# Side-chain preferences of a minibinder against Peptidase P60

The target is Peptidase P60 from *Robiginitomaculum* sp., or possibly one domain of it.

Target sequence: MPATDLSSQIVEEVKSWVGTPYRHQASVKGAGCDCLGLVRGVWRSLYKNEPALLPVYSPDWAERSQSELLKNAAEQFLYPVSKPQIASVLLFRMDAASPVKHCGILINQHEFVHAYWNRSVACSAYGRWWKSRLAGAYNFPEIE

The starting design is an 82-residue helical minibinder: SRAEYKAEMTPLARKLVRLVKYYLANAPFSEAARAYLRSILRSVQYFLEDDNPDPMQLDAMITSRRNLQRVVRREERRLARQ

Here is the predicted structure of the unmutated complex.
């Protein structure tokens, strides 16, 4: 196995999901995932398990969730950082008065990979528009 | 295309700017509501400056319009009780 830089491992893994179709509550590379499913897929690649006790959420989270399910999951399983780093999970509020409903993974200073509703997993520019929506950044736990 | 997408979205963006500026100038809303209004304005300005905007920006603007209506209604009810 090449050098054990966790960030490089995460970046390589999340890039391999590019092109995966969007599918609600799915997490199968090449077949379907949603934004949380992308992060879960990277988690499985690193730790060979699932995060325990994931909350049940509605089949279509886009319109109806009032709770901070995604942010709470990040707080439970990942480590918050004050500034995004390469391989950080980025949480976004699409509007400041809405719960966090979107996430992705930063792959370099300028780009992140995410699963966007009704699209495929794609690499997008991490520009001012996305930065203004950042609600938190979190790192994957180190591997022993 | 991203250019056609930008042209289609720009009228919504401009309406949001006008509406938010009107409330910031004229309504005695709480500081929390005013901070929210400023966040919408900043976001829409970033959209207007971006020649190649991300398609998710449309969904975000529709959400902001809906939430703006809710925030304004809540503030107006609060003020009516004073």
């Amino acid at each position: 196995m090449p050098a054990t830089d966790l960030s490089s491992q995460i970046v390589e893994e999340v890039k391999s999901w590019v092109g995966t179709p969007y599918r609600h509550q799915a997490s199968v590379k090449g077949a379907g995932c949603d934004c949380l499913g992308l992060v879960r897929g990277v988690w499985r690649s690193l730790y060979k398990n699932e995060p325990a006790l994931l909350p049940v959420y509605s089949p279509d989270w886009a319109e109806r969730s009032q709770s901070e399910l995604l942010k709470n999951a990040a707080e439970q399983f990942l480590y918050p950082v004050s500034k995004p780093q390469i391989a950080s999970v980025l949480l976004f509020r699409m509007d400041a008065a809405s719960p966090v409903k979107h996430c992705g993974i930063l792959i370099n200073q300028h780009e992140f990979v995410h699963a966007y509703w009704n699209r495929s997993v794609a690499c997008s520019a991490y520009g001012r528009w996305w930065k203004s929506r950042l609600a938190g950044a979190y790192n994957f736990p180190e591997i022993e | 295309s991203r250019a056609e997408y930008k042209a289609e979205m720009t009228p919504l963006a401009r309406k949001l700017v006008r509406l938010v500026k009107y409330y910031l100038a004229n309504a005695p809303f709480s500081e929390a509501a005013r901070a929210y209004l400023r966040s919408i304005l900043r976001s829409v300005q970033y959209f207007l400056e971006d020649d190649n905007p991300d398609p998710m920006q449309l969904d975000a603007m529709i959400t902001s319009r809906r939430n703006l209506q809710r925030v304004v209604r809540r503030e107006e009810r609060r003020l009516a009780r004073q």

The site considered spans helical residues (Arg128, Trp129, Trp130, Ser132, Arg133), strand residues (His102, His114, Ser124) and loops (Met94 to Ala97, Tyr116, Arg119) of the target. All structures and outcomes here come from a predictive model rather than measurement, and real binding may differ. Each variant edits the best design so far and is compared with it.

## Helices 2 and 3 and their connecting loop

The first variant, Tyr36Phe in helix 2 with Met56Leu in helix 3, comes out behind in the prediction. Neither it nor the starting design docks reliably, so contacts cannot explain the difference.

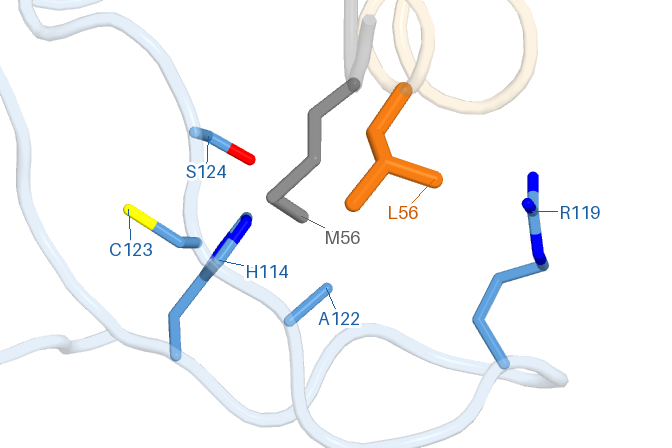
Met56Leu near target His114, Arg119 and Ser124, with the old binder laid onto the new pose (old side chain gray, new orange, target residues blue). Throughout, dashed lines are the polar contacts of just the one model drawn; some don't hold up in repeat predictions, and the text doesn't count them.

Pro55Met with Asp59Glu, both in helix 3, is predicted to boost binding. A defined pose emerges, in which Glu59 forms a salt bridge with target Arg119 and Met55 grazes target Tyr116 and Arg119. Replacing the rigid proline may let the start of the helix settle, though neither edit is tested alone. Both are carried forward.

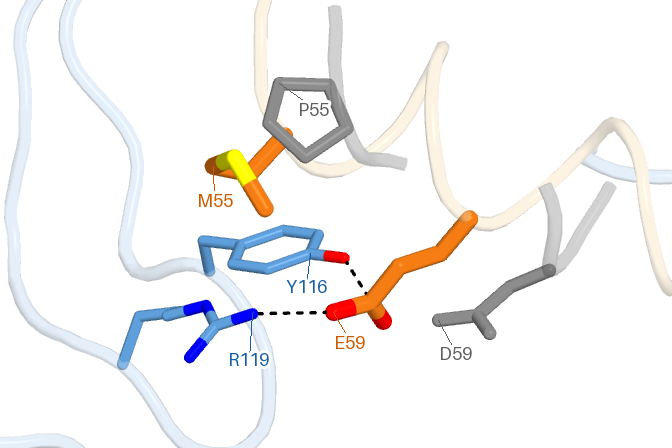
Pro55Met and Asp59Glu beside target Tyr116 and Arg119.

Glu49Gln in helix 2 with Asp54Gln in the loop is predicted to weaken binding greatly. Glu49 had formed a salt bridge with target Arg128, while Asp54 had hydrogen-bonded to and packed against target Ser124 and Trp130. With both carboxylates replaced by neutral amides, the model can no longer place the binder reliably.

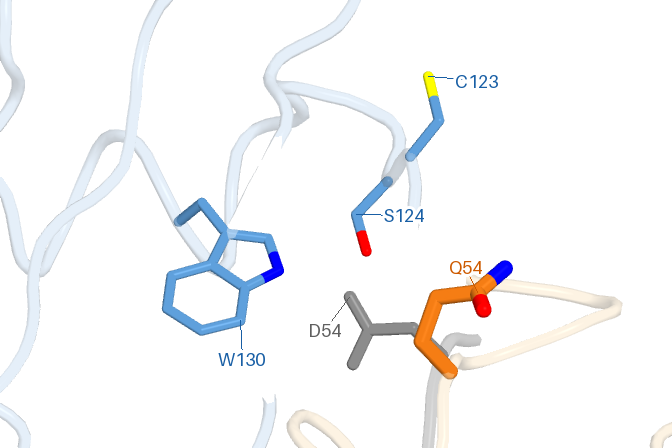
Asp54Gln near target Ser124 and Trp130, with the variant laid onto the earlier pose.

A variant carrying Glu49Asn and Glu59Val also falls far behind in the prediction. It removes the acidic partners of target Arg128 and Arg119 together, and no dependable pose remains. Lost charge pairing is a plausible cause, as is valine's poor suitability for a helix.

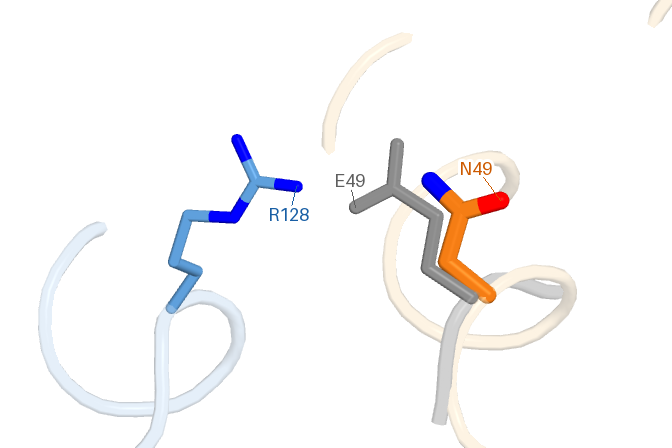
Glu49Asn near target Arg128, with the variant laid onto the earlier pose.

With Lys21Arg, Glu59Asp and Ala60Tyr, the binder is predicted to bind much more tightly. Position 21, in helix 1, makes no lasting target contact, and Asp59 keeps the bridge to target Arg119. Ala60 had packed only on target Trp129, whereas Tyr60 also packs on target Met94 and hydrogen-bonds to its backbone. That added reach is the likeliest source of the gain, although it is not isolated. This becomes the best design so far.

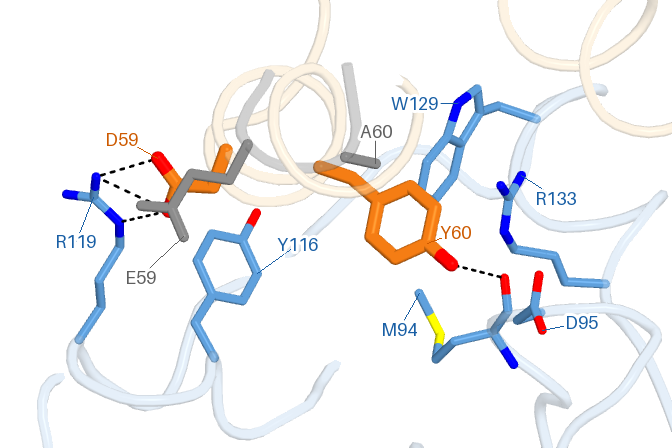
Ala60Tyr and Glu59Asp among target Met94, Arg119 and Trp129.

## The face opposite target Trp129

Tyr5Thr in helix 1 with Phe47Trp in helix 2 is predicted to be very harmful. Position 5 has no stable contact either way, and Trp47, like Phe47, only brushes target Trp129. Elsewhere, binder Met56 gains packing on target His114, but binder Tyr36 and Ser43 lose hydrogen bonds to target Asp95 and Trp129, respectively. The edits may shift how helix 2 sits.

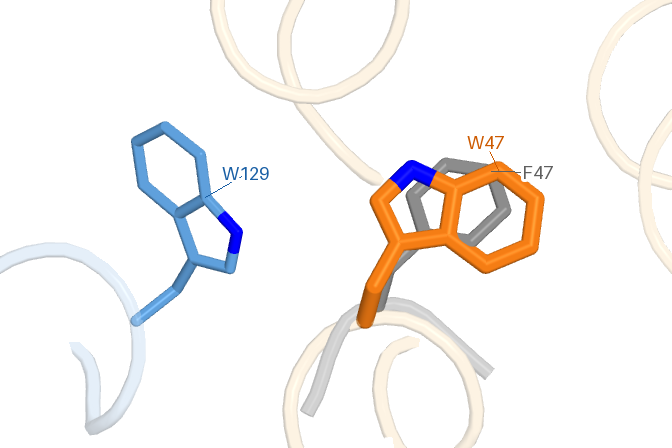
Phe47Trp next to target Trp129.

Pairing Phe47Asp with Gln57Asn is predicted to diminish binding sharply. Phe47 and Gln57 had both met target Trp129, the former only lightly, and the variant docks unconvincingly. Aspartate is a poor substitute for a hydrophobic ring, and the shorter asparagine may not reach the indole.

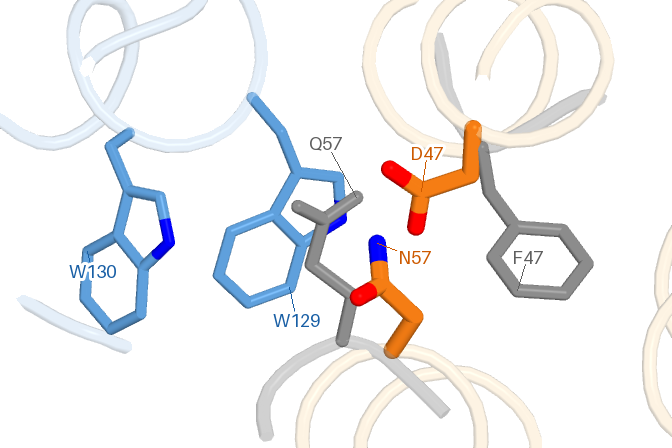
Gln57Asn and Phe47Asp near target Trp129 and Trp130, with the variant laid onto the earlier pose.

The variant with Tyr46Lys and Tyr60Asn is predicted to bind far more weakly. Tyr46 had packed on target Arg128, Trp129 and Ser132, and Tyr60 on target Met94 and Trp129. The pose becomes uncertain, probably because the tryptophan loses two large neighbours, while lysine may also repel the arginine.

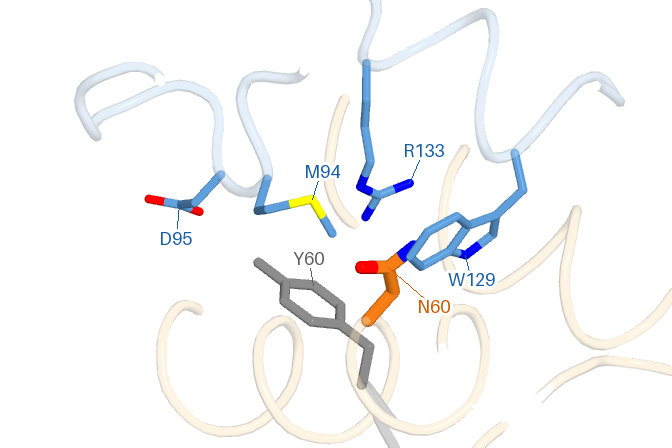
Tyr60Asn near target Met94 and Trp129, with the variant laid onto the earlier pose.

Ser43Tyr with Tyr60Trp is predicted to weaken binding severely. Ser43 had hydrogen-bonded to target Trp129 and Arg133, but Tyr43 merely packs on the arginine. Trp60 retains target Trp129 yet loses Met94, and binder Tyr36 loses its hold on target Asp95 and Ala96. Extra bulk seems a poor exchange for well-placed hydroxyls.

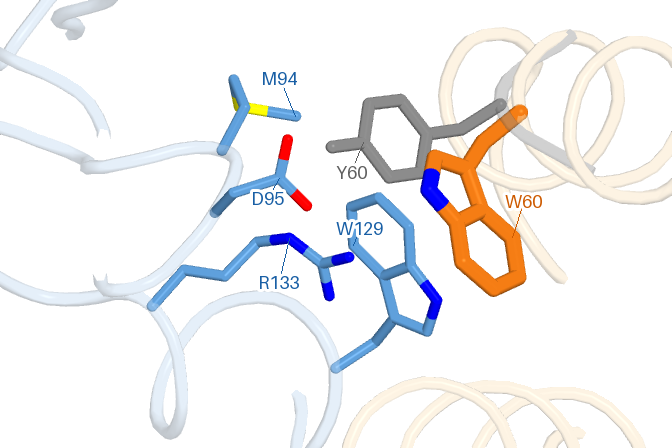
Tyr60Trp among target Met94, Asp95, Trp129 and Arg133.

Pro11Ala with Tyr46Leu comes out ahead in the prediction. Leu46 still packs on target Arg128 and Trp129, though not on Ser132. Binder Tyr36 gains packing on target Ala97 and binder Ser43 a backbone hydrogen bond with target Trp129, while binder Arg42 approaches the like-charged target Arg128. The smaller leucine may seat helix 2 better, or Ala11, which has no stable target contact, may steady helix 1. Both edits are retained.

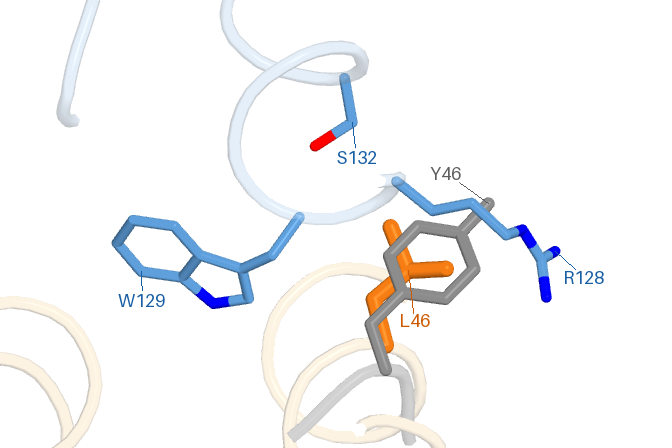
Tyr46Leu beside target Arg128, Trp129 and Ser132.

## Polar contacts across the site

Tyr36Lys with Asp54Ser is predicted to be strongly harmful. Tyr36 had hydrogen-bonded to target Asp95 and packed along Asp95 to Ala97, but Lys36 makes no lasting contact despite its complementary charge. Ser54 only skims target Tyr116, Ser124 and Trp130, without the aspartate's hydrogen bonds. New ones from binder Met55 to target Tyr116 and binder Gln57 to target Trp130 apparently do not compensate.

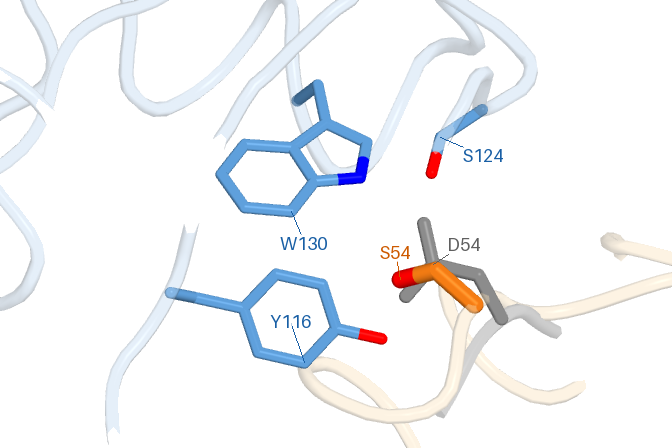
Asp54Ser near target Tyr116, Ser124 and Trp130.

Ser39Ile with Arg42Gln, both in helix 2, is predicted to be harmless. Ile39 packs on target Ala96, which serine had only grazed, and Gln42 removes the like-charge approach to target Arg128. However, binder Tyr36 loses packing on target Ala96 and Ala97, so gains and losses may cancel. The edits are not kept.

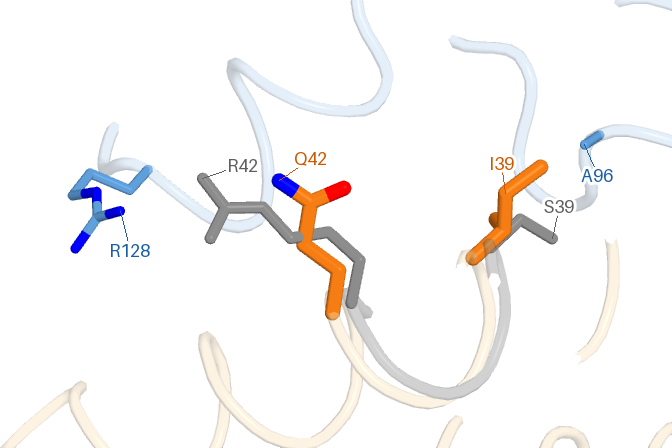
Ser39Ile and Arg42Gln near target Ala96 and Arg128.

Predicted binding is essentially unchanged by Tyr5Trp with Glu49Asp, which are likewise left behind. Position 5 loses a marginal contact with target Arg119. The shorter Asp49 only brushes target Arg128 instead of bridging to it, and binder Arg42 no longer lies close to that arginine. This salt bridge thus appears dispensable, at least while position 49 stays acidic.

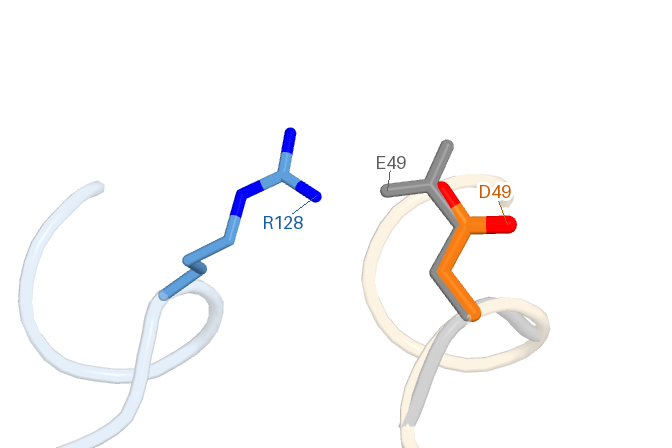
Glu49Asp next to target Arg128.

Together, Tyr5Lys, Asp54Arg and Met61Gln are predicted to diminish binding greatly. Tyr5 and Met61 had made only glancing contacts, with target Arg119 and Trp129 respectively. The collapse of the pose therefore more probably reflects a long, positive arginine replacing the carboxylate that bonded to target Ser124 and Trp130.

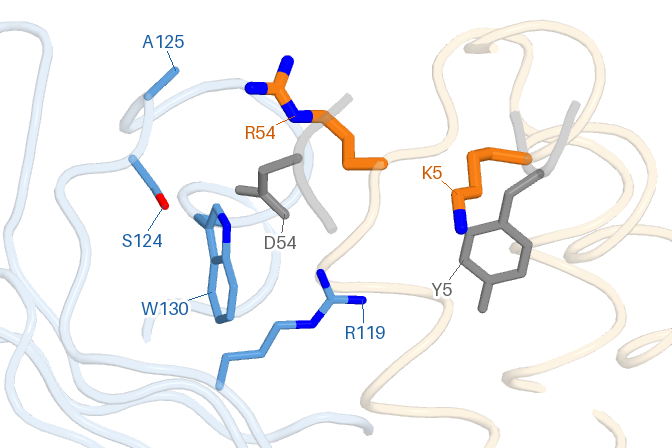
Asp54Arg and Tyr5Lys near target Arg119, Ser124 and Trp130.

Asp54Phe with Tyr60Trp comes out far behind in the prediction. Phenylalanine cannot reproduce the hydrogen bonds to target Ser124 and Trp130, and tryptophan lacks the tyrosine hydroxyl suited to the backbone of target Met94. Either loss could explain why no reliable pose is found.

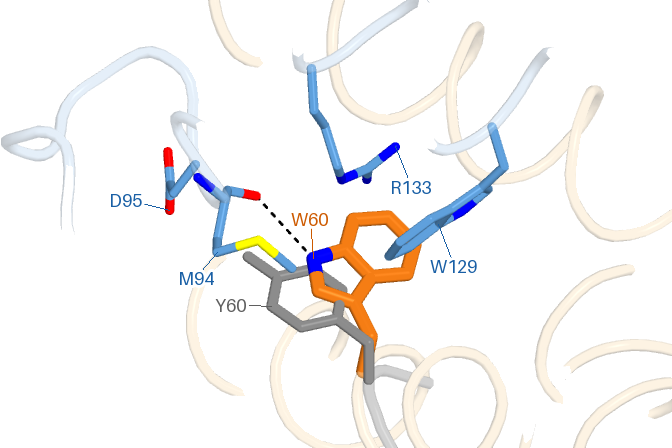
Tyr60Trp near target Met94 and Trp129.

Met55Asp with Met61Gln, both in helix 3, is predicted to be neutral and is not adopted. Asp55 preserves the packing on target Arg119 and adds a salt bridge, perhaps a redundant one given binder Asp59. Gln61 grazes target Trp129 as methionine did, which suggests that it was not the main problem alongside Asp54Arg.

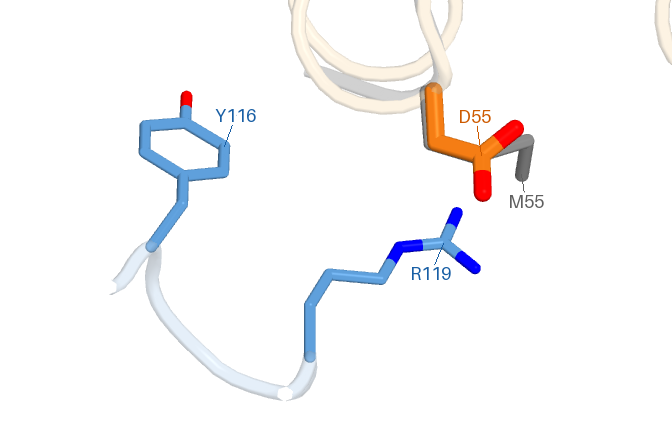
Met55Asp beside target Tyr116 and Arg119.

Combining Tyr36Phe, Ser43Ile and Asp54Glu is predicted to weaken binding drastically, and the binder no longer docks convincingly. Positions 36 and 43 lose hydroxyls suited to bonding with target Asp95 and Arg133. Glu54 keeps its charge but may be too long for target Ser124 and Trp130. The individual effects cannot be separated.

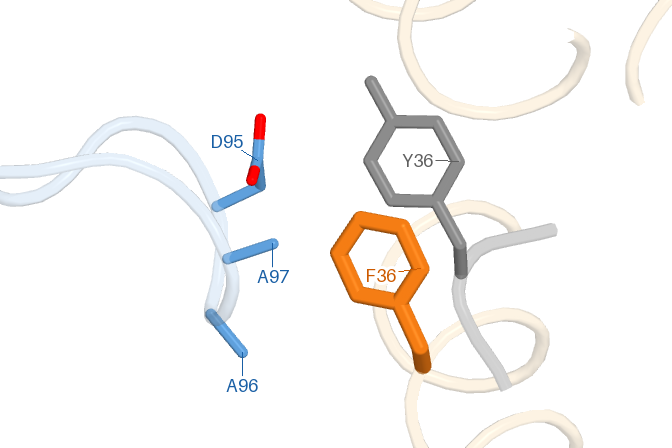
Tyr36Phe near target Asp95, Ala96 and Ala97.

## The complete interface

The best design overall carries Pro11Ala, Lys21Arg, Tyr46Leu, Pro55Met and Ala60Tyr, with position 59 back at its original aspartate. It comes out far ahead of the starting design in the prediction, with a confidently modelled interface.

Final sequence: SRAEYKAEMTALARKLVRLVRYYLANAPFSEAARAYLRSILRSVQLFLEDDNPDMMQLDYMITSRRNLQRVVRREERRLARQ

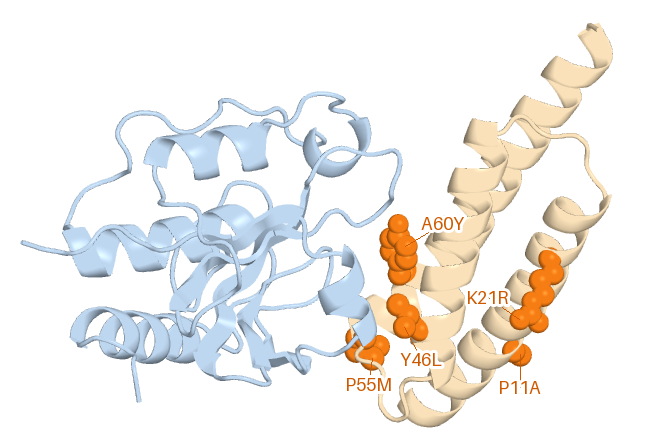
The final complex, with the target pale blue, the binder pale orange and side chains that differ from the start as orange spheres.

Although edits always came in groups, the predictions favor a consistent arrangement. Binder Leu46, Gln57 and Tyr60 pack on target Trp129, while binder Met56 lies against target Met94, His102, Tyr116 and Trp130. Position 46 suits a hydrophobic side chain, and position 60 suits tyrosine, which both packs and bonds to the backbone of target Met94.

Among polar contacts, the predictions favor a short carboxylate at 54 for target Ser124 and Trp130, tyrosine at 36 for the target's Asp95 loop, and a small serine at 43 for target Trp129 and Arg133. Either acid serves at 49 and 59, facing target Arg128 and Arg119. Positions 39, 42, 55 and 61 appear more tolerant.

The predictions argue against replacing Asp54 or Phe47, enlarging position 43, putting tryptophan or asparagine at 60, and removing acidic side chains in pairs. An added contact brings no expected gain when it duplicates or displaces an existing one.